Nanobody design against Three-finger toxin 3

The starting design was a 116-residue nanobody (VHH), modelled against loops and strands of Three-finger toxin 3 from Colubroidea. Nothing here was measured in a lab: the structures were predicted, and each effect was judged from the computed interface.

Target sequence: MKTLLLILGVVAFVYLEPGYTTNCFTCTTWTLSCREFEKCPPDKGTCFKRWNSTGIAIRRRYTRGCAAACPNPVGNEKVFCCVTDNCNK

Starting design: QVQLQESGGGLVQAGGSLRLSCVASGRTISDDRNVWFRQAPGKERKFVAAIRFGGTYYAESVKGRFTISRDNAKNTVHLQMNSLKPEDTAVYYCHSQDRRYNEFYWGKGTQVTVSS

Structure prediction before any mutation:
Amino acid sequence: MKTLLLILGVVAFVYLEPGYTTNCFTCTTWTLSCREFEKCPPDKGTCFKRWNSTGIAIRRRYTRGCAAACPNPVGNEKVFCCVTDNCNK
Amino acid sequence: QVQLQESGGGLVQAGGSLRLSCVASGRTISDDRNVWFRQAPGKERKFVAAIRFGGTYYAESVKGRFTISRDNAKNTVHLQMNSLKPEDTAVYYCHSQDRRYNEFYWGKGTQVTVSS
């Protein structure tokens, strides 16, 4: 009985963790097609998609991931951020 | 026009406490993800704590010492900081993320200085 209670307690703790996590796409692609995603760490509740706005527009690569806050663009980079599951496709 | 205004920072001795407040105007923040960040001189801005529907989250370095809360009636987010350490010295920024319109707001920051 103690072993079962400990197992149930551990399972309940895992499933009842405080804190909401956000699912974000994580692909780097030439297109808007992306199927890879992760459950972000709780401190990284922002999804992002970034690309370089210089050069030829038809050859853009979109980098996606989780972040704590919307990343600041570097140079001529553009960044899209959002805070709902799978919002950064 | 949306504004976030932090207050409650200052100088405090190690082991002491401070309570930061972030008052929002121009919109209601009750449905937002509200976040506290901090930035030490010469360092990158770092996550401290967040609150939204479904719970709260804390950086490992502040768990058990800091508590984030929200007072929806006053449109205010708080950060209660207990057992302060010199490494908690930073400018603390309030951040709000509007999930409906996907908009993001920053406060101007409030200085917290913890002396040994």

Residues are numbered sequentially along each chain, not by an antibody scheme. All three of the binder's complementarity-determining regions (CDRs) reached the toxin. In CDR1, R33 lay against target G45. In CDR2, R52 rested on target Y20 and hydrogen-bonded to target T22, while Y57 covered target G19 and P42 and bonded to the backbone of target Y20.

CDR3 gathered around target V83, which binder Q97, R99 and F104 all touched. Q97 also hydrogen-bonded to target T46, and F104 met target C81. Binder N102 leaned on target C82 and bonded to the backbone of target C81. From the binder's framework, F37 sat against target A68 and A69, W106 against target A69, and F47 against target D43. Each step was made from, and compared with, the best design so far, called the parent sequence.

1. R52G and H95K, made together, were expected to hurt. In the parent, binder R52 had engaged target Y20 and T22, whereas H95 in CDR3 only grazed target A69. The variant could not be placed reliably, so its contacts were unknown. Glycine has no side chain to replace arginine's packing or hydrogen bonding, which offered one explanation, but the new lysine could also have contributed. Neither substitution was kept.

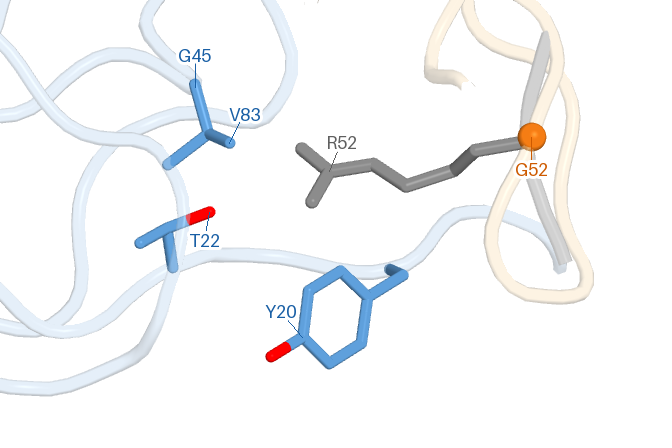
R52G is overlaid on the parent's pose near target Y20 and T22, with the old side chain gray, the new one orange and target residues blue. Here and below, any dashes link polar atoms that lie close in one sampled model; only those that persist from model to model count as bonds in the text.

2. The single substitution F104R was expected to hurt badly. This CDR3 phenylalanine had rested on target C81 and V83, and with arginine there no dependable binding position emerged. Cysteine and valine present a largely nonpolar surface. A charged group would have to shed water to lie against it, with little in return, so a chemical mismatch was the likely cause. The parent sequence stayed.

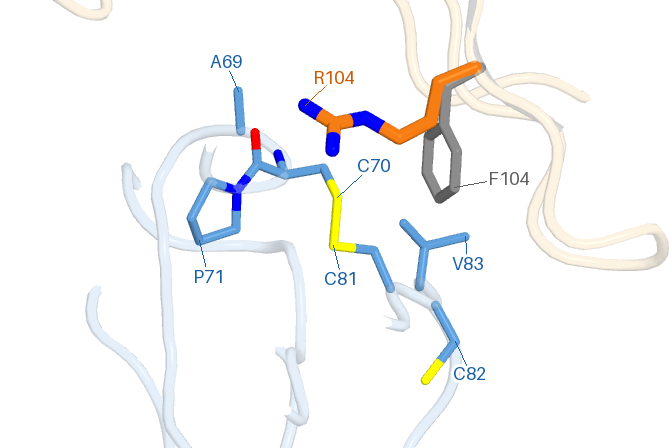
F104R is shown on the parent's pose beside target C70, C81, C82 and V83.

3. T56S, in CDR2, was expected to make little difference. Neither threonine nor serine, which lacks its methyl group, kept a steady contact with the toxin. The binder nevertheless shifted, with its R33 leaving target G45 and its R52 losing the hydrogen bond to target T22. This suggested that those particular contacts were dispensable, at least in the shifted arrangement. The serine was not carried forward.

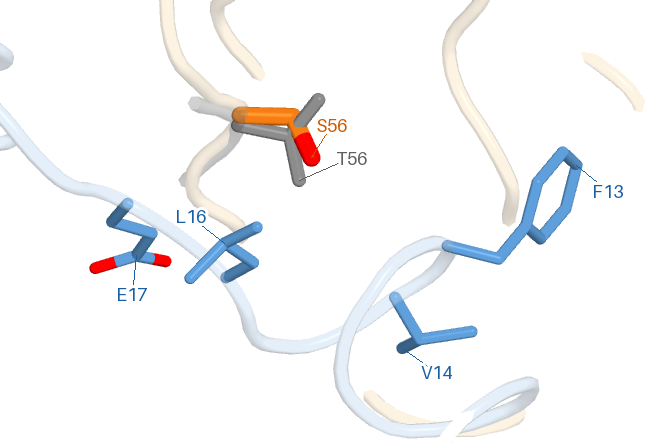
T56S appears with target F13, V14, L16 and E17, the old binder laid onto the new pose.

4. With F104H, the expectation was that the substitution would hurt. Histidine preserved a flat ring where the binder's phenylalanine had met target C81 and V83, but the modelled placement became uncertain. Because histidine is smaller and more polar, a reasonable inference was that a ring alone did not satisfy this patch and that hydrophobic character mattered. Phenylalanine remained.

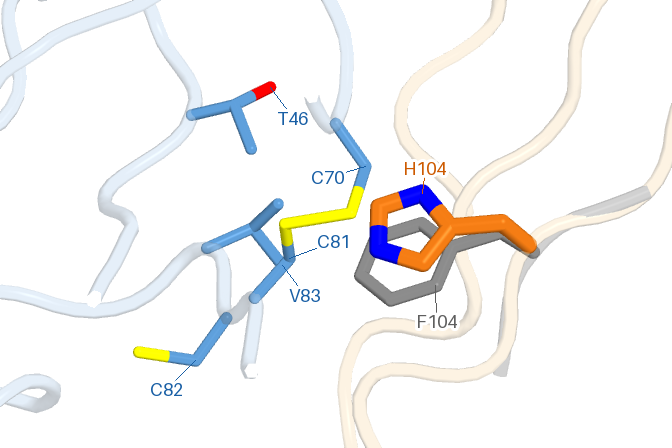
Target T46, C81 and V83 surround F104H, superimposed on the parent's pose.

5. Pairing R33T with Y57T was expected to hurt a great deal. Binder R33 had reached target G45, and binder Y57 had spanned target G19, Y20 and P42. The variant found no convincing position and was dropped. Threonine is short and branches close to the backbone, so it probably could not reach these target loops as arginine and tyrosine had. The loss could not be assigned to either substitution alone.

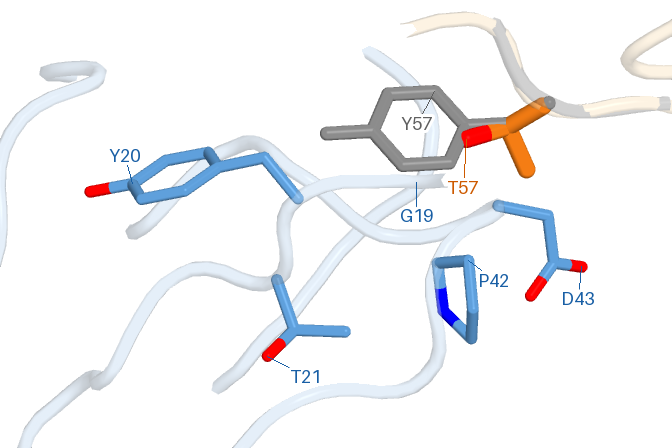
Y57T is drawn on the parent's pose with target G19, Y20, P42 and D43.

6. R33Q and R52I were expected to hurt severely. They removed the binder arginines that had touched target G45 and target Y20 and T22, respectively, and left no trustworthy model of the complex. Glutamine is polar but neutral, and isoleucine's side chain cannot hydrogen-bond. Since step 3 had tolerated losing some of the same contacts, altered charge or shape may have mattered more than any particular bond. The parent sequence was unchanged.

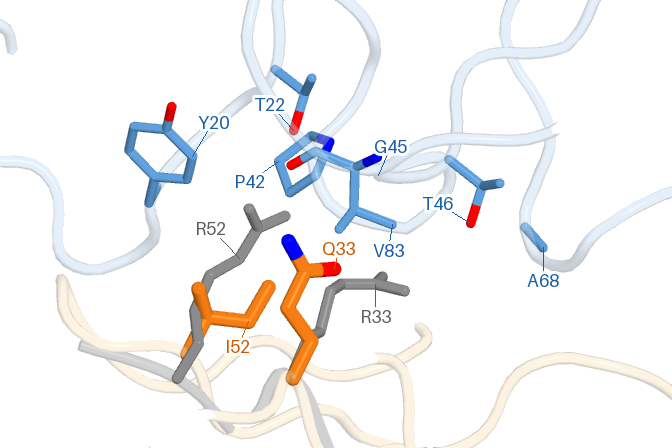
R52I and R33Q are overlaid on the parent's pose among target Y20, T22, P42 and G45.

7. The combination of R33E and G55R was expected to hurt. It reversed the binder's charge beside target G45 and put a long, positive side chain on a CDR2 position that had made no lasting contact. No reliable placement resulted. Glutamate might have been repelled by nearby target D43, or arginine might have disturbed CDR2, but these possibilities could not be separated. Both substitutions were discarded.

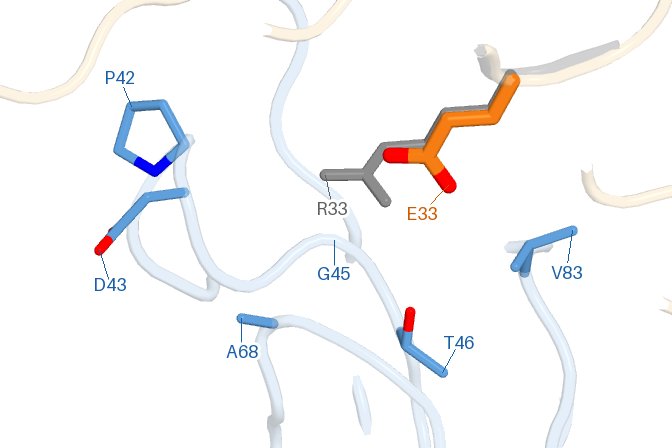
R33E is shown on the parent's pose near target P42, D43 and G45.

8. Together, R33L and R99H were expected to hurt greatly. The binder's arginines had lain against target G45 and V83, respectively, and where their replacements sat could not be established. Both new side chains were shorter and ordinarily uncharged, so reach or charge may have been lacking. The pair was rejected. Every replacement of binder R33 so far had fared poorly, but always alongside another substitution, leaving the case for arginine circumstantial.

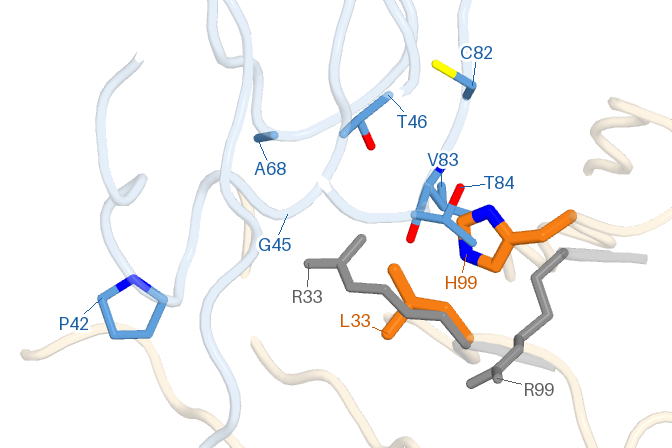
R33L and R99H appear on the parent's pose with target G45, T46, V83 and T84.

9. F104G was expected to hurt. It removed the binder side chain that had covered target C81 and V83, and the complex became uncertain. Lost nonpolar packing, perhaps with a looser CDR3, was a plausible reason. Glycine cost less than arginine had, suggesting that a bulky charge suited this patch even less than a gap did. The starting design remained the parent sequence.

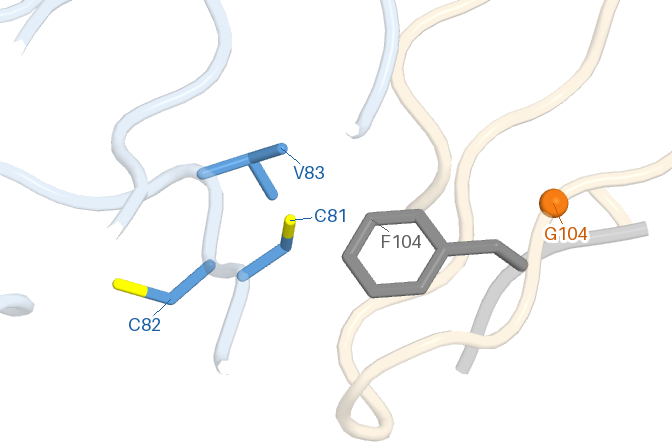
F104G is shown beside target C81, C82 and V83.

10. G55I and Y58E, both in CDR2, were expected to help. Where glycine had made no steady contact, binder I55 now lay against target Y20, while binder position 58 had no consistent partner before or after. Elsewhere, binder F104 gained contact with target C70, and binder N102 lost its bond to the backbone of target C81. Isoleucine's hydrocarbon suits a tyrosine ring, making that packing an attractive explanation, although an indirect effect of E58 was not excluded. Both substitutions entered the parent sequence.

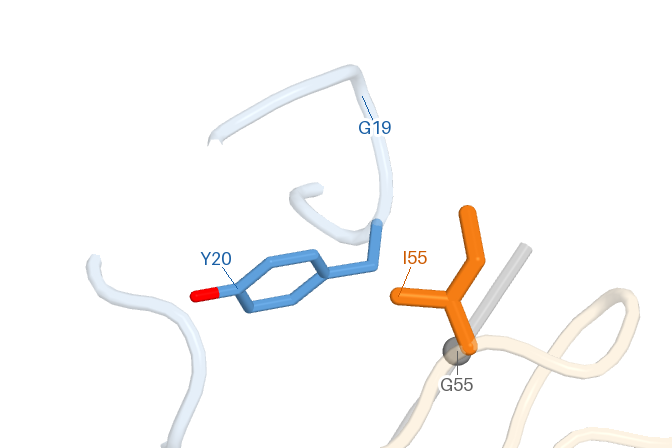
G55I is drawn next to target G19 and Y20.

11. The triple substitution Y57K, R99Q and F104W was expected to hurt badly. In the new parent, binder Y57 touched target Y20, P42 and D43, binder R99 touched target T84, and binder F104 nestled among target C70, C81, C82 and V83. The variant had no credible placement. Tryptophan may have been too bulky, lysine lacked tyrosine's broad face, and glutamine removed a charge. Any of these could have been responsible, and none was kept.

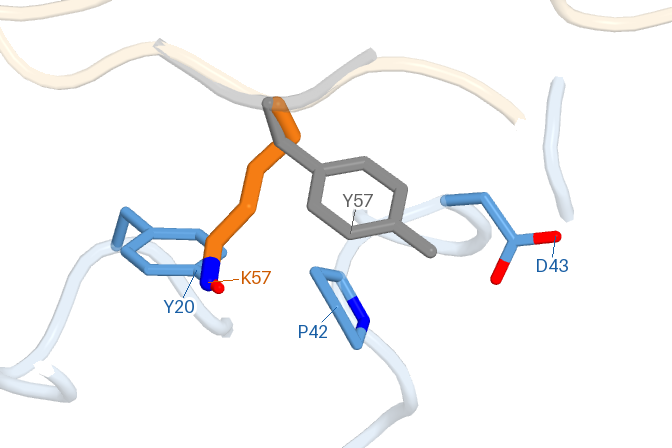
Y57K is superimposed on the parent's pose near target Y20, P42 and D43.

12. On its own, F104M was expected to help. Methionine kept contact with target C81 and V83, though not with target C70 or C82. Binder R99 gained a hydrogen bond to the backbone of target T21, packing against target T22 and a salt bridge with target D85. Meanwhile, binder R33 left target G45 and binder Y57 left target Y20. Unlike arginine, histidine or glycine, methionine preserved a substantial nonpolar side chain, and it is more pliable than phenylalanine or tryptophan. It may therefore have covered the patch while letting CDR3 settle differently. M104 was carried forward.

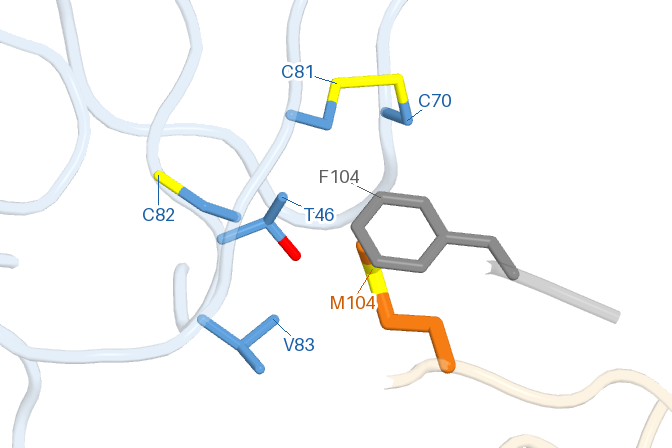
F104M appears among target T46, C70, C81, C82 and V83.

13. Y101K was expected neither to help nor to hurt appreciably. Although this position lay in CDR3, neither tyrosine nor lysine held a steady contact with the toxin. That probably explained why so large a chemical change was tolerated: belonging to a binding loop does not ensure that a side chain meets the target. The parent sequence kept its tyrosine at this step.

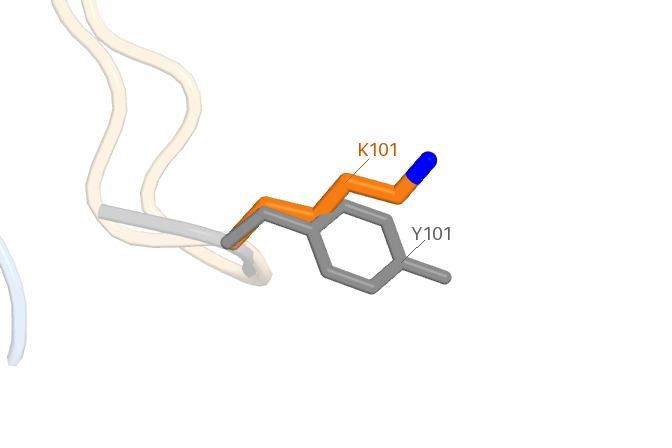
Y101K is shown with no target residue close enough to be drawn.

14. Y57R, R99E and N102R were jointly expected to hurt severely. Binder R99 had been hydrogen-bonded to target T22 and to the backbone of target G19, T21 and V83, besides pairing with target D85. Binder Y57 had rested on target P42 and D43, and binder N102 had engaged target C82 and the V83 backbone. The variant could not be positioned with confidence. Glutamate cannot donate arginine's hydrogen bonds and would tend to repel an aspartate, making it a natural suspect, but the new arginines might also have fitted poorly. The set was rejected.

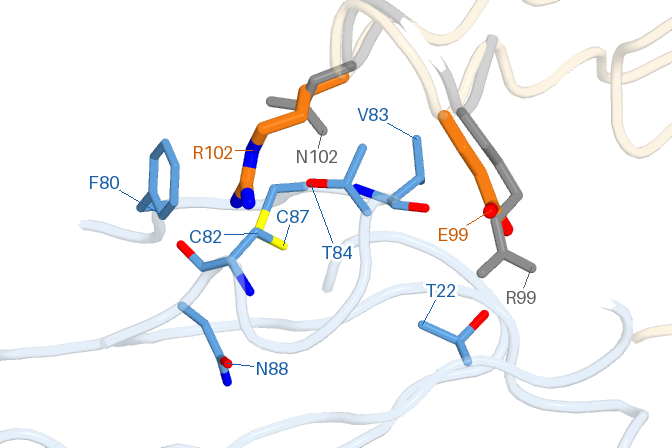
R99E and N102R are overlaid on the parent's pose with target T22, C82, V83 and T84.

15. Little change was expected from F53M with I55F. In CDR2, F53 had only brushed target P18, and methionine made no lasting contact. Binder I55 had touched target E17 and Y20, of which phenylalanine retained Y20. Binder R52 also gained packing on target G19 and a bond to the backbone of target P18, without evident net benefit. Either hydrophobic residue at position 55 seemed able to cover the tyrosine, though opposing effects could have cancelled. The parent sequence stood.

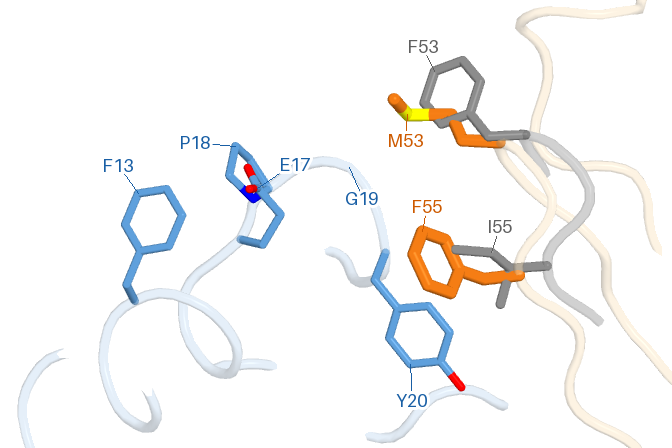
I55F and F53M are drawn with target F13, E17, P18, G19 and Y20.

16. As a group, D32N, R99K and Y101K were expected to help. Binder positions 32, in CDR1, and 101 had no steady target contact before or after. Binder K99 preserved hydrogen bonds to target T22 and the V83 backbone, still lay against V83, and added a bond to the backbone of target G45. It gave up arginine's links to target G19, T21 and D85. Nearby, binder N102 gained contact with target T84, and binder M104 with target C82. Lysine remained a positive hydrogen-bond donor, and its slimmer tip may have fitted better. Y101K alone had changed little, pointing toward the other substitutions without isolating either. All three were kept.

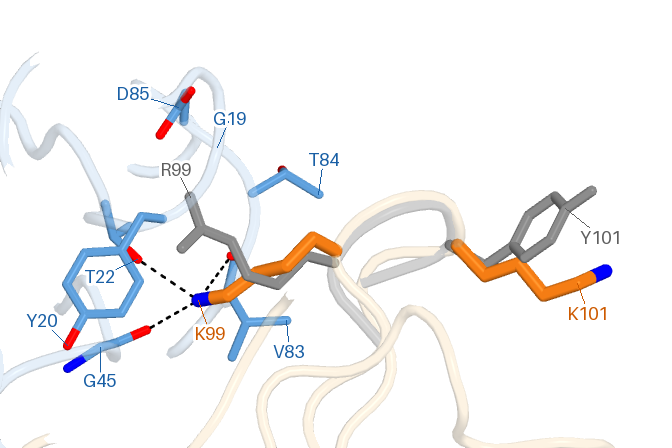
R99K and Y101K are shown with target T22, G45, V83, T84 and D85.

The design from step 16 was the best overall, carrying D32N, G55I, Y58E, R99K, Y101K and F104M. It was predicted to be far better than the starting design, although confidence in its modelled interface was only moderate.

Final design: QVQLQESGGGLVQAGGSLRLSCVASGRTISDNRNVWFRQAPGKERKFVAAIRFGITYEAESVKGRFTISRDNAKNTVHLQMNSLKPEDTAVYYCHSQDKRKNEMYWGKGTQVTVSS

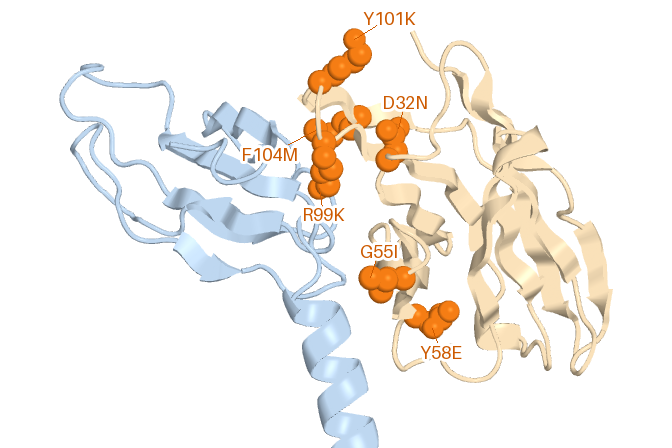
The whole final complex is shown with the target pale blue, the binder pale orange and the side chains that differ from the start as orange spheres.

Against this target, the predictions favored a CDR3 that combined nonpolar packing with hydrogen bonding around target C81 to T84. The clearest evidence concerned binder position 104, where flexible, hydrophobic methionine surpassed phenylalanine. Binder position 99 appeared to suit a long, positive donor, lysine or arginine, reaching target T22 and nearby backbone; a salt bridge to target D85 was not required. Binder Q97 and N102 supplied polar contacts to target T46 and the V83 backbone, respectively.

Elsewhere, the favored designs placed a hydrophobic binder residue at 55 against target Y20, kept binder Y57 on target P42 and D43, and retained binder R33 and R52, which ended up bonded to the backbone of target P42 and G19, respectively. The aromatic framework residues F37, F47 and W106 covered target D43, A68 and A69 between them, though, like Q97, they were never varied. The predictions argued against arginine, histidine or glycine at binder position 104. Less directly, because those substitutions came in groups, they also argued against replacing binder R33, R52 or Y57, or removing the positive charge at 99.